# Side-chain changes in a minibinder against a bacterial GNAT family acetyltransferase

The chosen site on this bacterial GNAT family acetyltransferase mixes hydrophobic side chains with charges of both signs, mostly on helices and loops. A binder, here 63 residues long, must cover the nonpolar surface without burying unpaired charges. All structures and binding outcomes below are computational estimates, and none has been measured.

Target sequence: MDWREYMENYRLIEPCGSFEKEFERMANDFKEHGELDYPKYYYGNFDEFLNEIKILKSGINLPEGYVATVTYWMVNSNNEILGSIRYREKLNEDTKINGGHIGYDISPSKRKLGYGKIMLKLLLEKLKEEKVSNILLTVVQDNLASIKIIESNGGVLRDTVFSSSSKEYMKRYWICL

Starting binder: MSRRRLRKAIAFYKLRNGDQRIAVVDVPADAVDEVEVEVPGRLYDFEFQADGRTLAAKRERRR

A model of the two together, with the target as the first chain:
Amino acid sequence: MDWREYMENYRLIEPCGSFEKEFERMANDFKEHGELDYPKYYYGNFDEFLNEIKILKSGINLPEGYVATVTYWMVNSNNEILGSIRYREKLNEDTKINGGHIGYDISPSKRKLGYGKIMLKLLLEKLKEEKVSNILLTVVQDNLASIKIIESNGGVLRDTVFSSSSKEYMKRYWICL
Amino acid sequence: MSRRRLRKAIAFYKLRNGDQRIAVVDVPADAVDEVEVEVPGRLYDFEFQADGRTLAAKRERRR
């Protein structure tokens, strides 16, 4: 798919109040697929979610080890939320292994339809326009779906490191914008 | 035995995938240093930050 066609059919937005019904639909999608390690949709209500992302975006008074984070949703032309992608401009010692600059997820019922590739591309194009030059992505070594998304967006594998916190081997990819 | 008085604190924690999370939680009003607090589906030891109102997760407890 041509990237201009992506821009015509899909866009990134920051979460806002007019999407409460879609937020609830996405939360139920995770719940119905038994994804218990995705508690943001089980944890708190929509207003608490909006407040959480506001605080994280501000970067003000975050504890040591926490970094400012901007949250986006990818929506289609019908304003359906397909997934969520997060950008962390600054890295610390933890995020260099766990999470990198970008984390994302696709609603379970929307997976394997190419949306992850599109969503990452949309964010990378935005960051390129903002003159960001290098992006670190980390992925558990056997997460083949995410590896394909990263590599299809120009990710180059640089190393594999052990994460003491997750007890997983993490592949570290760099994307030069 | 009377119930302890509670106060609000802002708790920061991380998921295993690196995602950062925030919860407003109740803690004992006289709590200092560390507190054990349940957030949905998870139990953490939290450490008070210098402002006395912010908590940062130190370790996840197993149940």

Mutations are always in the binder. Each round modifies the baseline, the best design so far, and is compared with it.

## Round 1: F12M and D19Y

Binder Phe12, on strand 1, rests against target Ile55, Leu62, Pro63 and Tyr66, while Asp19, on strand 2, forms salt bridges with target Arg86 and Arg88. Replacing both is predicted to weaken binding greatly. No reliable pose emerges, and losing either the ring or the charge could be responsible.

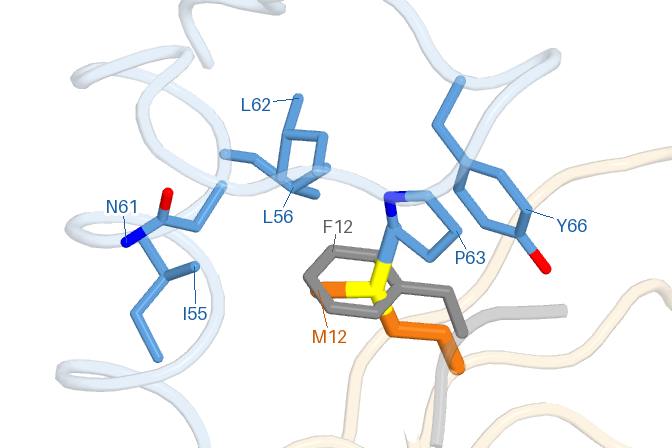
F12M near target Ile55, Leu62, Pro63 and Tyr66, with the old side chain gray, the new one orange and target residues blue. Here and below, any dashes link polar atoms that lie close in one sampled model; the text goes by what most predictions agree on, which may be fewer bonds.

## Round 2: L6R and L55I

Binder Leu6 makes no lasting target contact, and binder Leu55 only grazes target Pro63. Predicted binding is essentially unchanged. Neither replacement engages the target steadily, which probably explains the indifference.

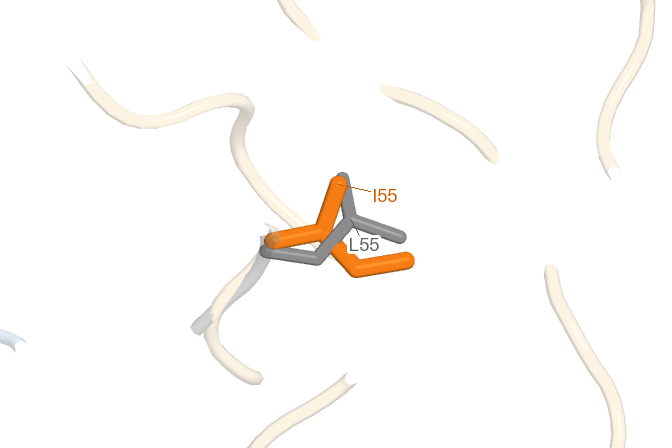
L55I, with no target residue near enough to draw.

## Round 3: R21H and P40K

Binder Arg21, on strand 2, pairs with target Glu52, and loop residue Pro40 lies against target Tyr43. Together the mutations are predicted to strengthen binding, and they enter the baseline. His21 packs against Glu52 and hydrogen-bonds to it, while binder Lys40 forms a salt bridge with target Glu48. Either could supply the gain.

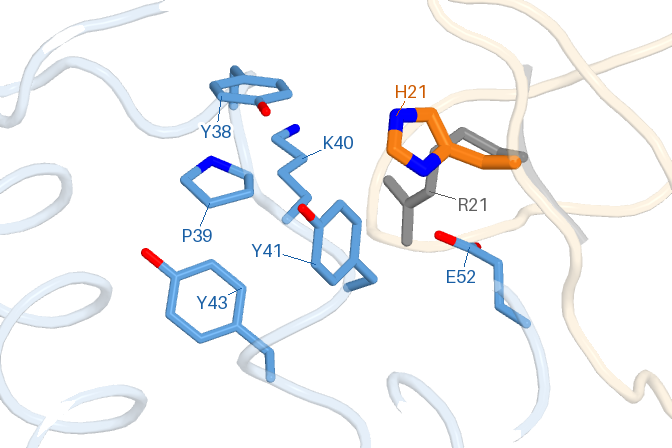
R21H near target Pro39, Lys40, Tyr43 and Glu52.

## Round 4: F12V and K40W

Binder Phe12 contacts target Leu62, Pro63 and Tyr66, and binder Lys40 pairs with target Glu48. A large predicted loss of binding follows, with no dependable pose. Valine may be too short to replace the ring, but tryptophan also removes a charge and adds bulk.

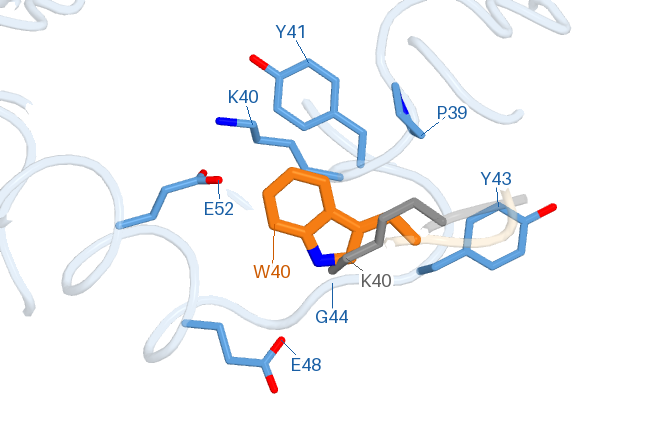
K40W near target Tyr43, Glu48 and Glu52.

## Round 5: I22S and A56P

Binder Ile22, on strand 2, packs against target Glu52, Ile55 and Leu56, and Ala56, on strand 5, meets target Pro63. The pair is predicted to weaken binding sharply. The pose shifts, and Ser22 keeps only Glu52 of those partners, while Pro56 still touches Pro63. Lost hydrophobic packing is a plausible cause, as is proline distorting a strand.

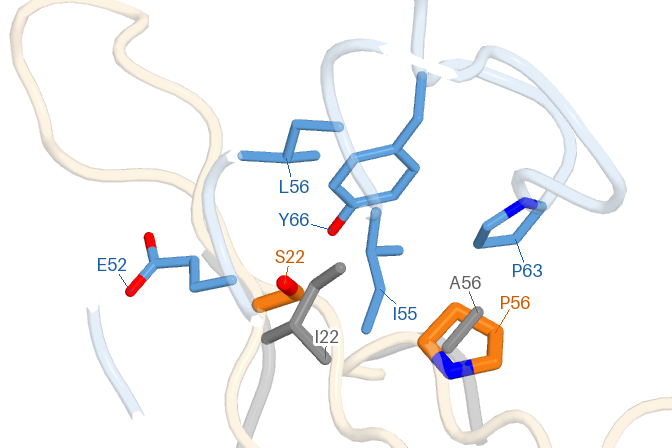
I22S and A56P near target Glu52, Ile55, Leu56 and Pro63.

## Round 6: I22V

Besides its packing, binder Ile22 makes a backbone hydrogen bond with target Glu52. Trimming it by one carbon is predicted to strengthen binding, and the mutation is carried forward. Val22 loses that bond but keeps the packing, and binder Phe12 gains target Ile55 and Leu56. The smaller side chain may let the ring settle closer, although the binder's salt bridge to Glu48 disappears.

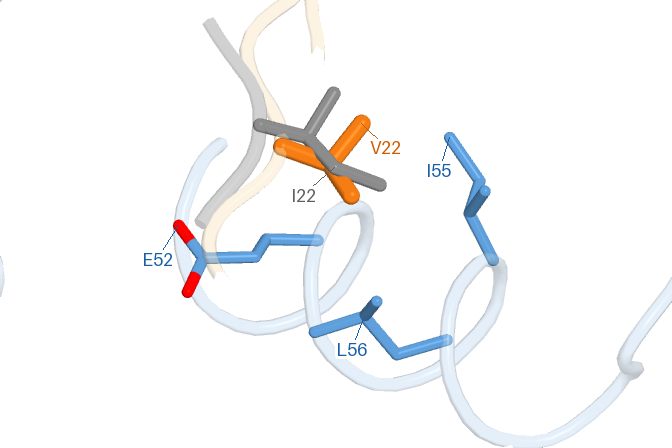
I22V near target Glu52, Ile55 and Leu56.

## Round 7: F12L and Q20N

Binder Phe12 covers the target's hydrophobic patch, and Gln20, on strand 2, hydrogen-bonds to target Thr69 and the Val67 backbone. Binding is predicted to weaken severely, and no credible pose remains. Leucine lacks a flat face and asparagine has less reach, so either might be at fault.

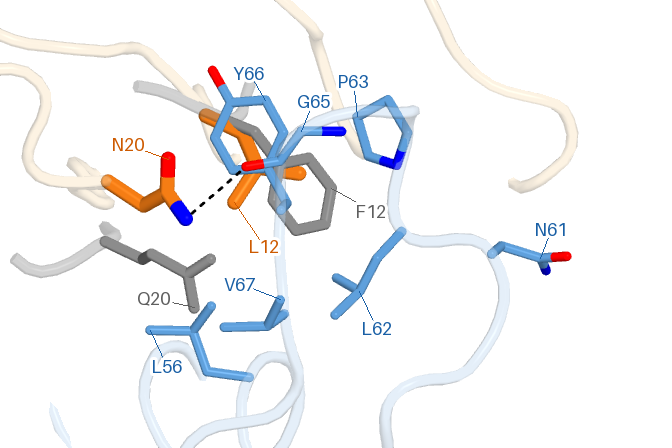
F12L and Q20N near target Leu56, Leu62, Pro63, Tyr66 and Val67.

## Round 8: R16P

Binder Arg16, in a loop, just brushes target Ser166. Proline leaves predicted binding about where it was. Its contact is equally faint, suggesting that this side chain contributes little.

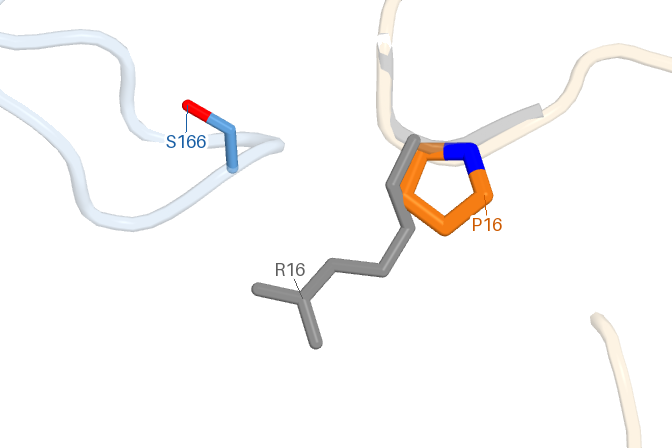
R16P near target Ser166.

## Round 9: F12Y

Binder Phe12 touches target Ile55, Leu56, Leu62, Pro63 and Tyr66. Adding a hydroxyl has no clear effect on predicted binding, so the baseline stands. Tyr12 keeps all these partners except Ile55, and the preserved ring probably does the same job.

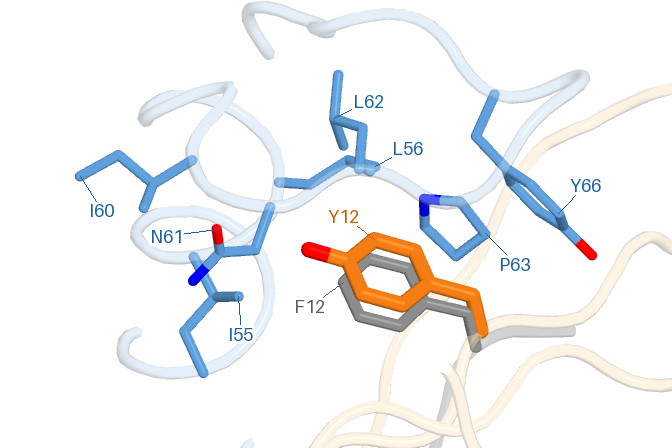
F12Y near target Ile55, Leu56, Leu62, Pro63 and Tyr66.

## Round 10: Y13F and K14S

On strand 1, binder Tyr13 makes a backbone hydrogen bond with target Tyr66. Lys14 lies along Tyr66, hydrogen-bonds to the Gly65 backbone and pairs with target Asp94. These changes are predicted to weaken binding. Phe13 keeps its backbone bond, whereas Ser14 merely skims Tyr66, making the lost lysine the likelier, though unisolated, cause.

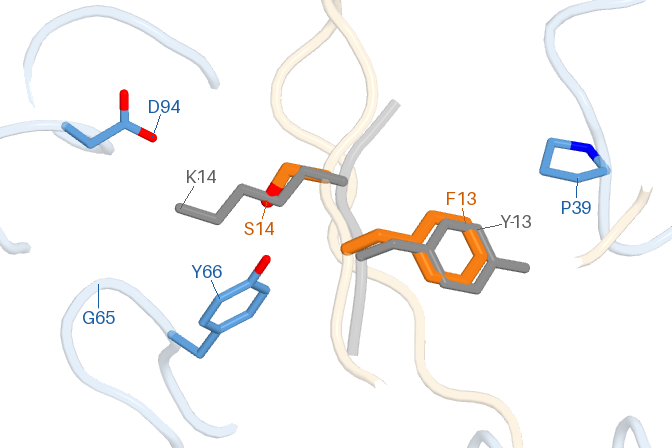
K14S and Y13F near target Pro39, Gly65, Tyr66 and Asp94.

## Round 11: F12M

Binder Phe12, spanning the patch from target Ile55 to Tyr66, is now replaced by methionine with no other change. The prediction is much weaker binding. Met12 retains Leu62, Pro63 and Tyr66 but misses Ile55 and Leu56. Given the tolerance of tyrosine, the patch appears to prefer a broad, rigid ring to a flexible chain.

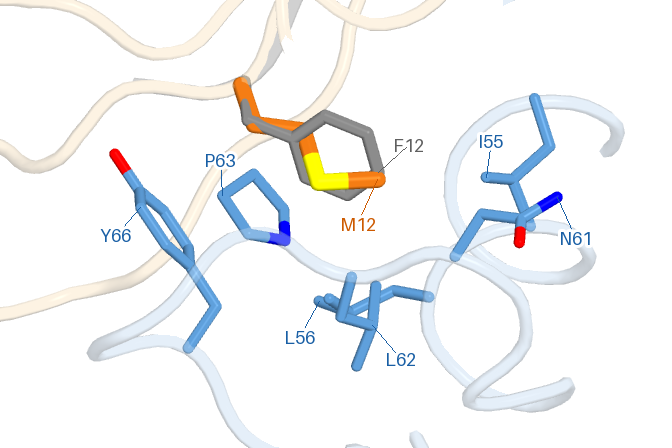
F12M near target Ile55, Leu56, Leu62, Pro63 and Tyr66.

## Round 12: K40D and Q49E

Binder Lys40 now only grazes the target's Lys40, Tyr43 and Glu52, and loop residue Gln49 rests on target Pro63. The two acidic substitutions are predicted to strengthen binding and join the baseline. Asp40 packs against target Pro39 and forms a salt bridge with target Lys40, while Glu49 stays on Pro63. Binder Tyr13 and His21 also reach Pro39. Exchanging like charges for an opposite pair probably helps, though the mutations arrive together.

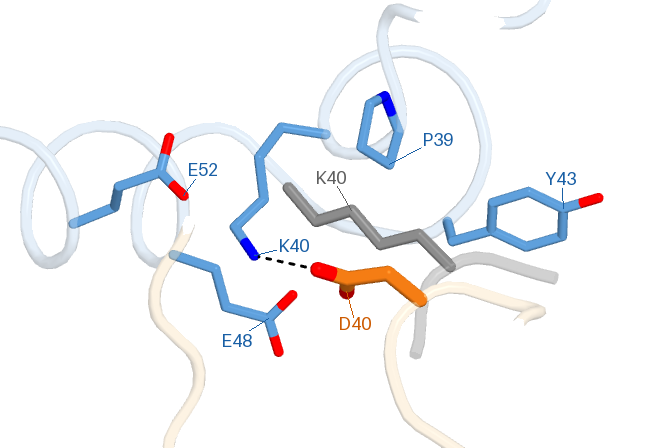
K40D near target Pro39, Lys40, Tyr43, Glu48 and Glu52.

## Round 13: Q20E and V22W

Binder Gln20 hydrogen-bonds to target Val67 and Thr69, and Val22 fits against target Glu52, Ile55 and Leu56. Predicted binding falls steeply, leaving no trustworthy pose. Glutamate cannot donate a hydrogen bond as the amide does, and tryptophan may overfill the space valine occupies.

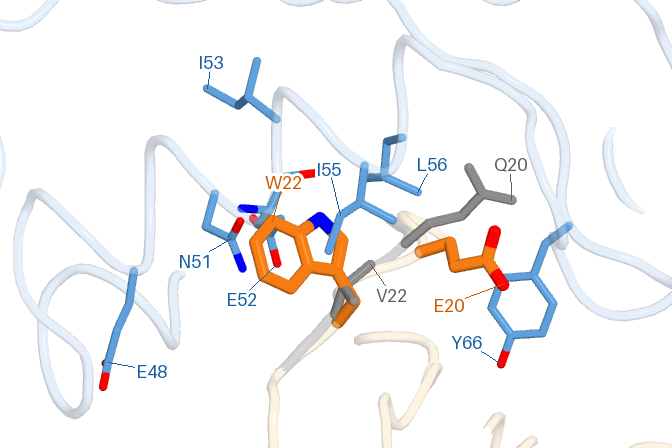
V22W and Q20E laid onto the earlier design's pose, near target Glu52, Ile55, Leu56 and Tyr66.

## Round 14: R16P

In the current baseline, binder Arg16 packs against target Ser166. Proline again makes no appreciable difference to predicted binding. It retains that contact and adds a backbone hydrogen bond with target Ser165, apparently of little net value.

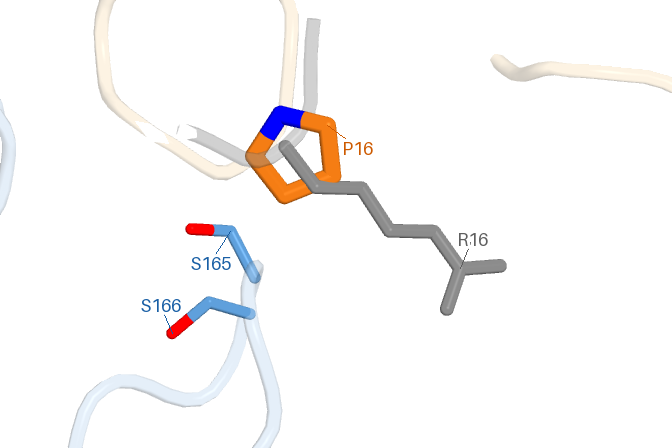
R16P near target Ser165 and Ser166.

## Round 15: L15M and E49K

Binder Leu15, on strand 1, touches target Pro39, and Glu49 touches target Pro63. Binding is predicted to stay much the same. Both contacts survive, and Met15 adds target Asp37, while binder Arg42 trades its salt bridge with Asp37 for a hydrogen bond to the target Leu36 backbone. Charge at position 49 seems unimportant, unless the effects cancel.

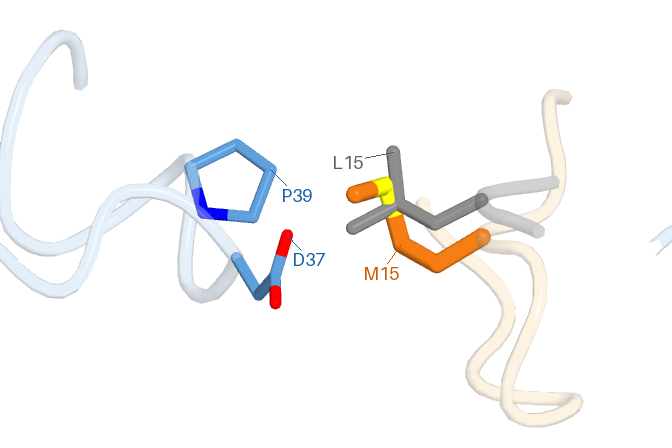
L15M near target Asp37 and Pro39.

## Round 16: H21W

Binder His21 packs against target Pro39 and hydrogen-bonds to Glu52. The larger ring is predicted to weaken binding. Trp21 abandons both for target Lys40 and Phe49, and binder residues 12, 13 and 20 each lose a packing contact, suggesting that its bulk disturbs the surrounding fit.

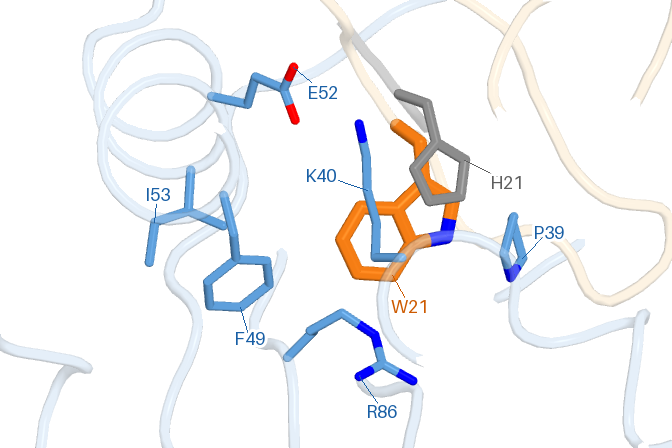
H21W near target Pro39, Lys40, Phe49 and Glu52.

## Round 17: D19L and V22I

Binder Asp19 pairs with target Arg86 and Arg88, and Val22 contacts target Glu52, Ile55 and Leu56. This combination is predicted to weaken binding substantially. Ile22 keeps valine's contacts, whereas Leu19 packs against target Tyr38 and Arg86 without salt bridges. The missing charge probably dominates, although round 6 suggests isoleucine also carries a cost.

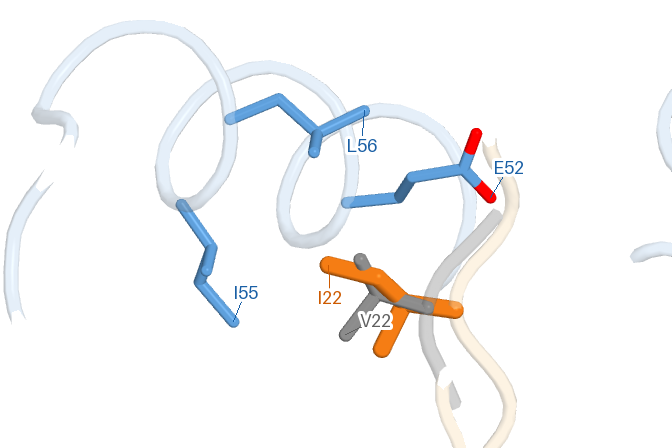
V22I near target Glu52, Ile55 and Leu56.

## Round 18: D40P

Binder Asp40 contacts target Pro39 and pairs with target Lys40. Restoring the original proline is predicted to weaken binding by a wide margin. Pro40 touches target Pro39 and Tyr43, but the salt bridge vanishes, as does binder Val22's backbone bond with target Lys40. This supports a role for the aspartate in round 12's gain.

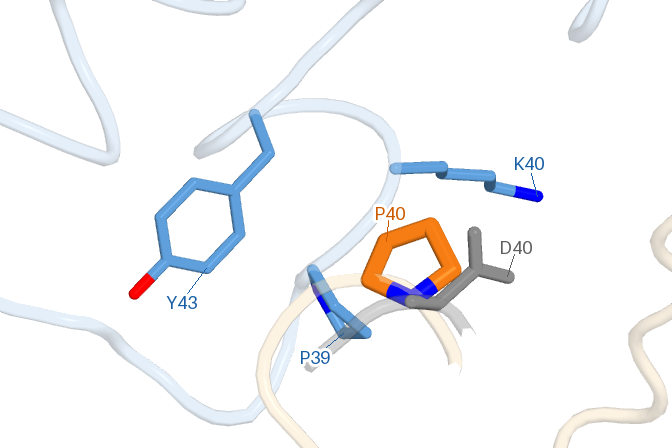
D40P near target Pro39, Lys40 and Tyr43.

## The final design

The best design is that of round 12, carrying R21H, I22V, P40D and Q49E. Its interface is modelled with confidence, and it is predicted to bind far more strongly than the starting binder.

Final binder: MSRRRLRKAIAFYKLRNGDQHVAVVDVPADAVDEVEVEVDGRLYDFEFEADGRTLAAKRERRR

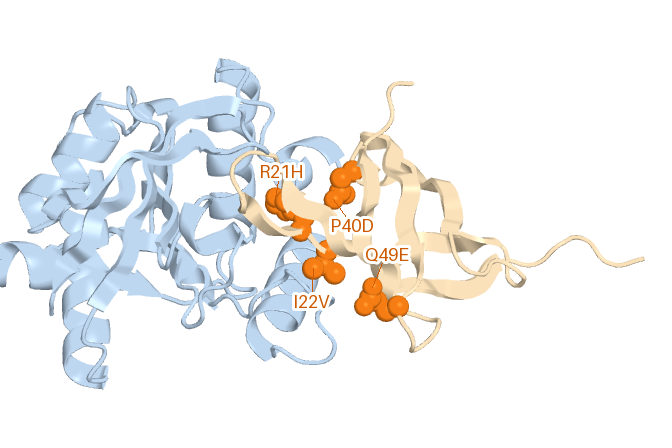
The final complex, with the target pale blue, the binder pale orange and side chains that differ from the start as orange spheres.

## What the target asks of a binder

The predictions favor an aromatic ring at binder position 12, against target Leu62, Pro63 and Tyr66, and a small hydrophobic residue at 22, against Ile55 and Leu56. Around these, they favor aspartate at 40 facing target Lys40, and histidine over tryptophan at 21 beside Glu52. Paired mutations suggest, less firmly, keeping Asp19 for the target's Arg86 and Arg88, Lys14 for Asp94, and Gln20 for Val67 and Thr69.

Binder positions 6, 15, 16, 49 and 55 appear to tolerate the substitutions tried. The changes to avoid, by these predictions, are a nonaromatic residue at 12, proline at 40, bulk at 21 and probably 22, and removal of the charges that complement the target's.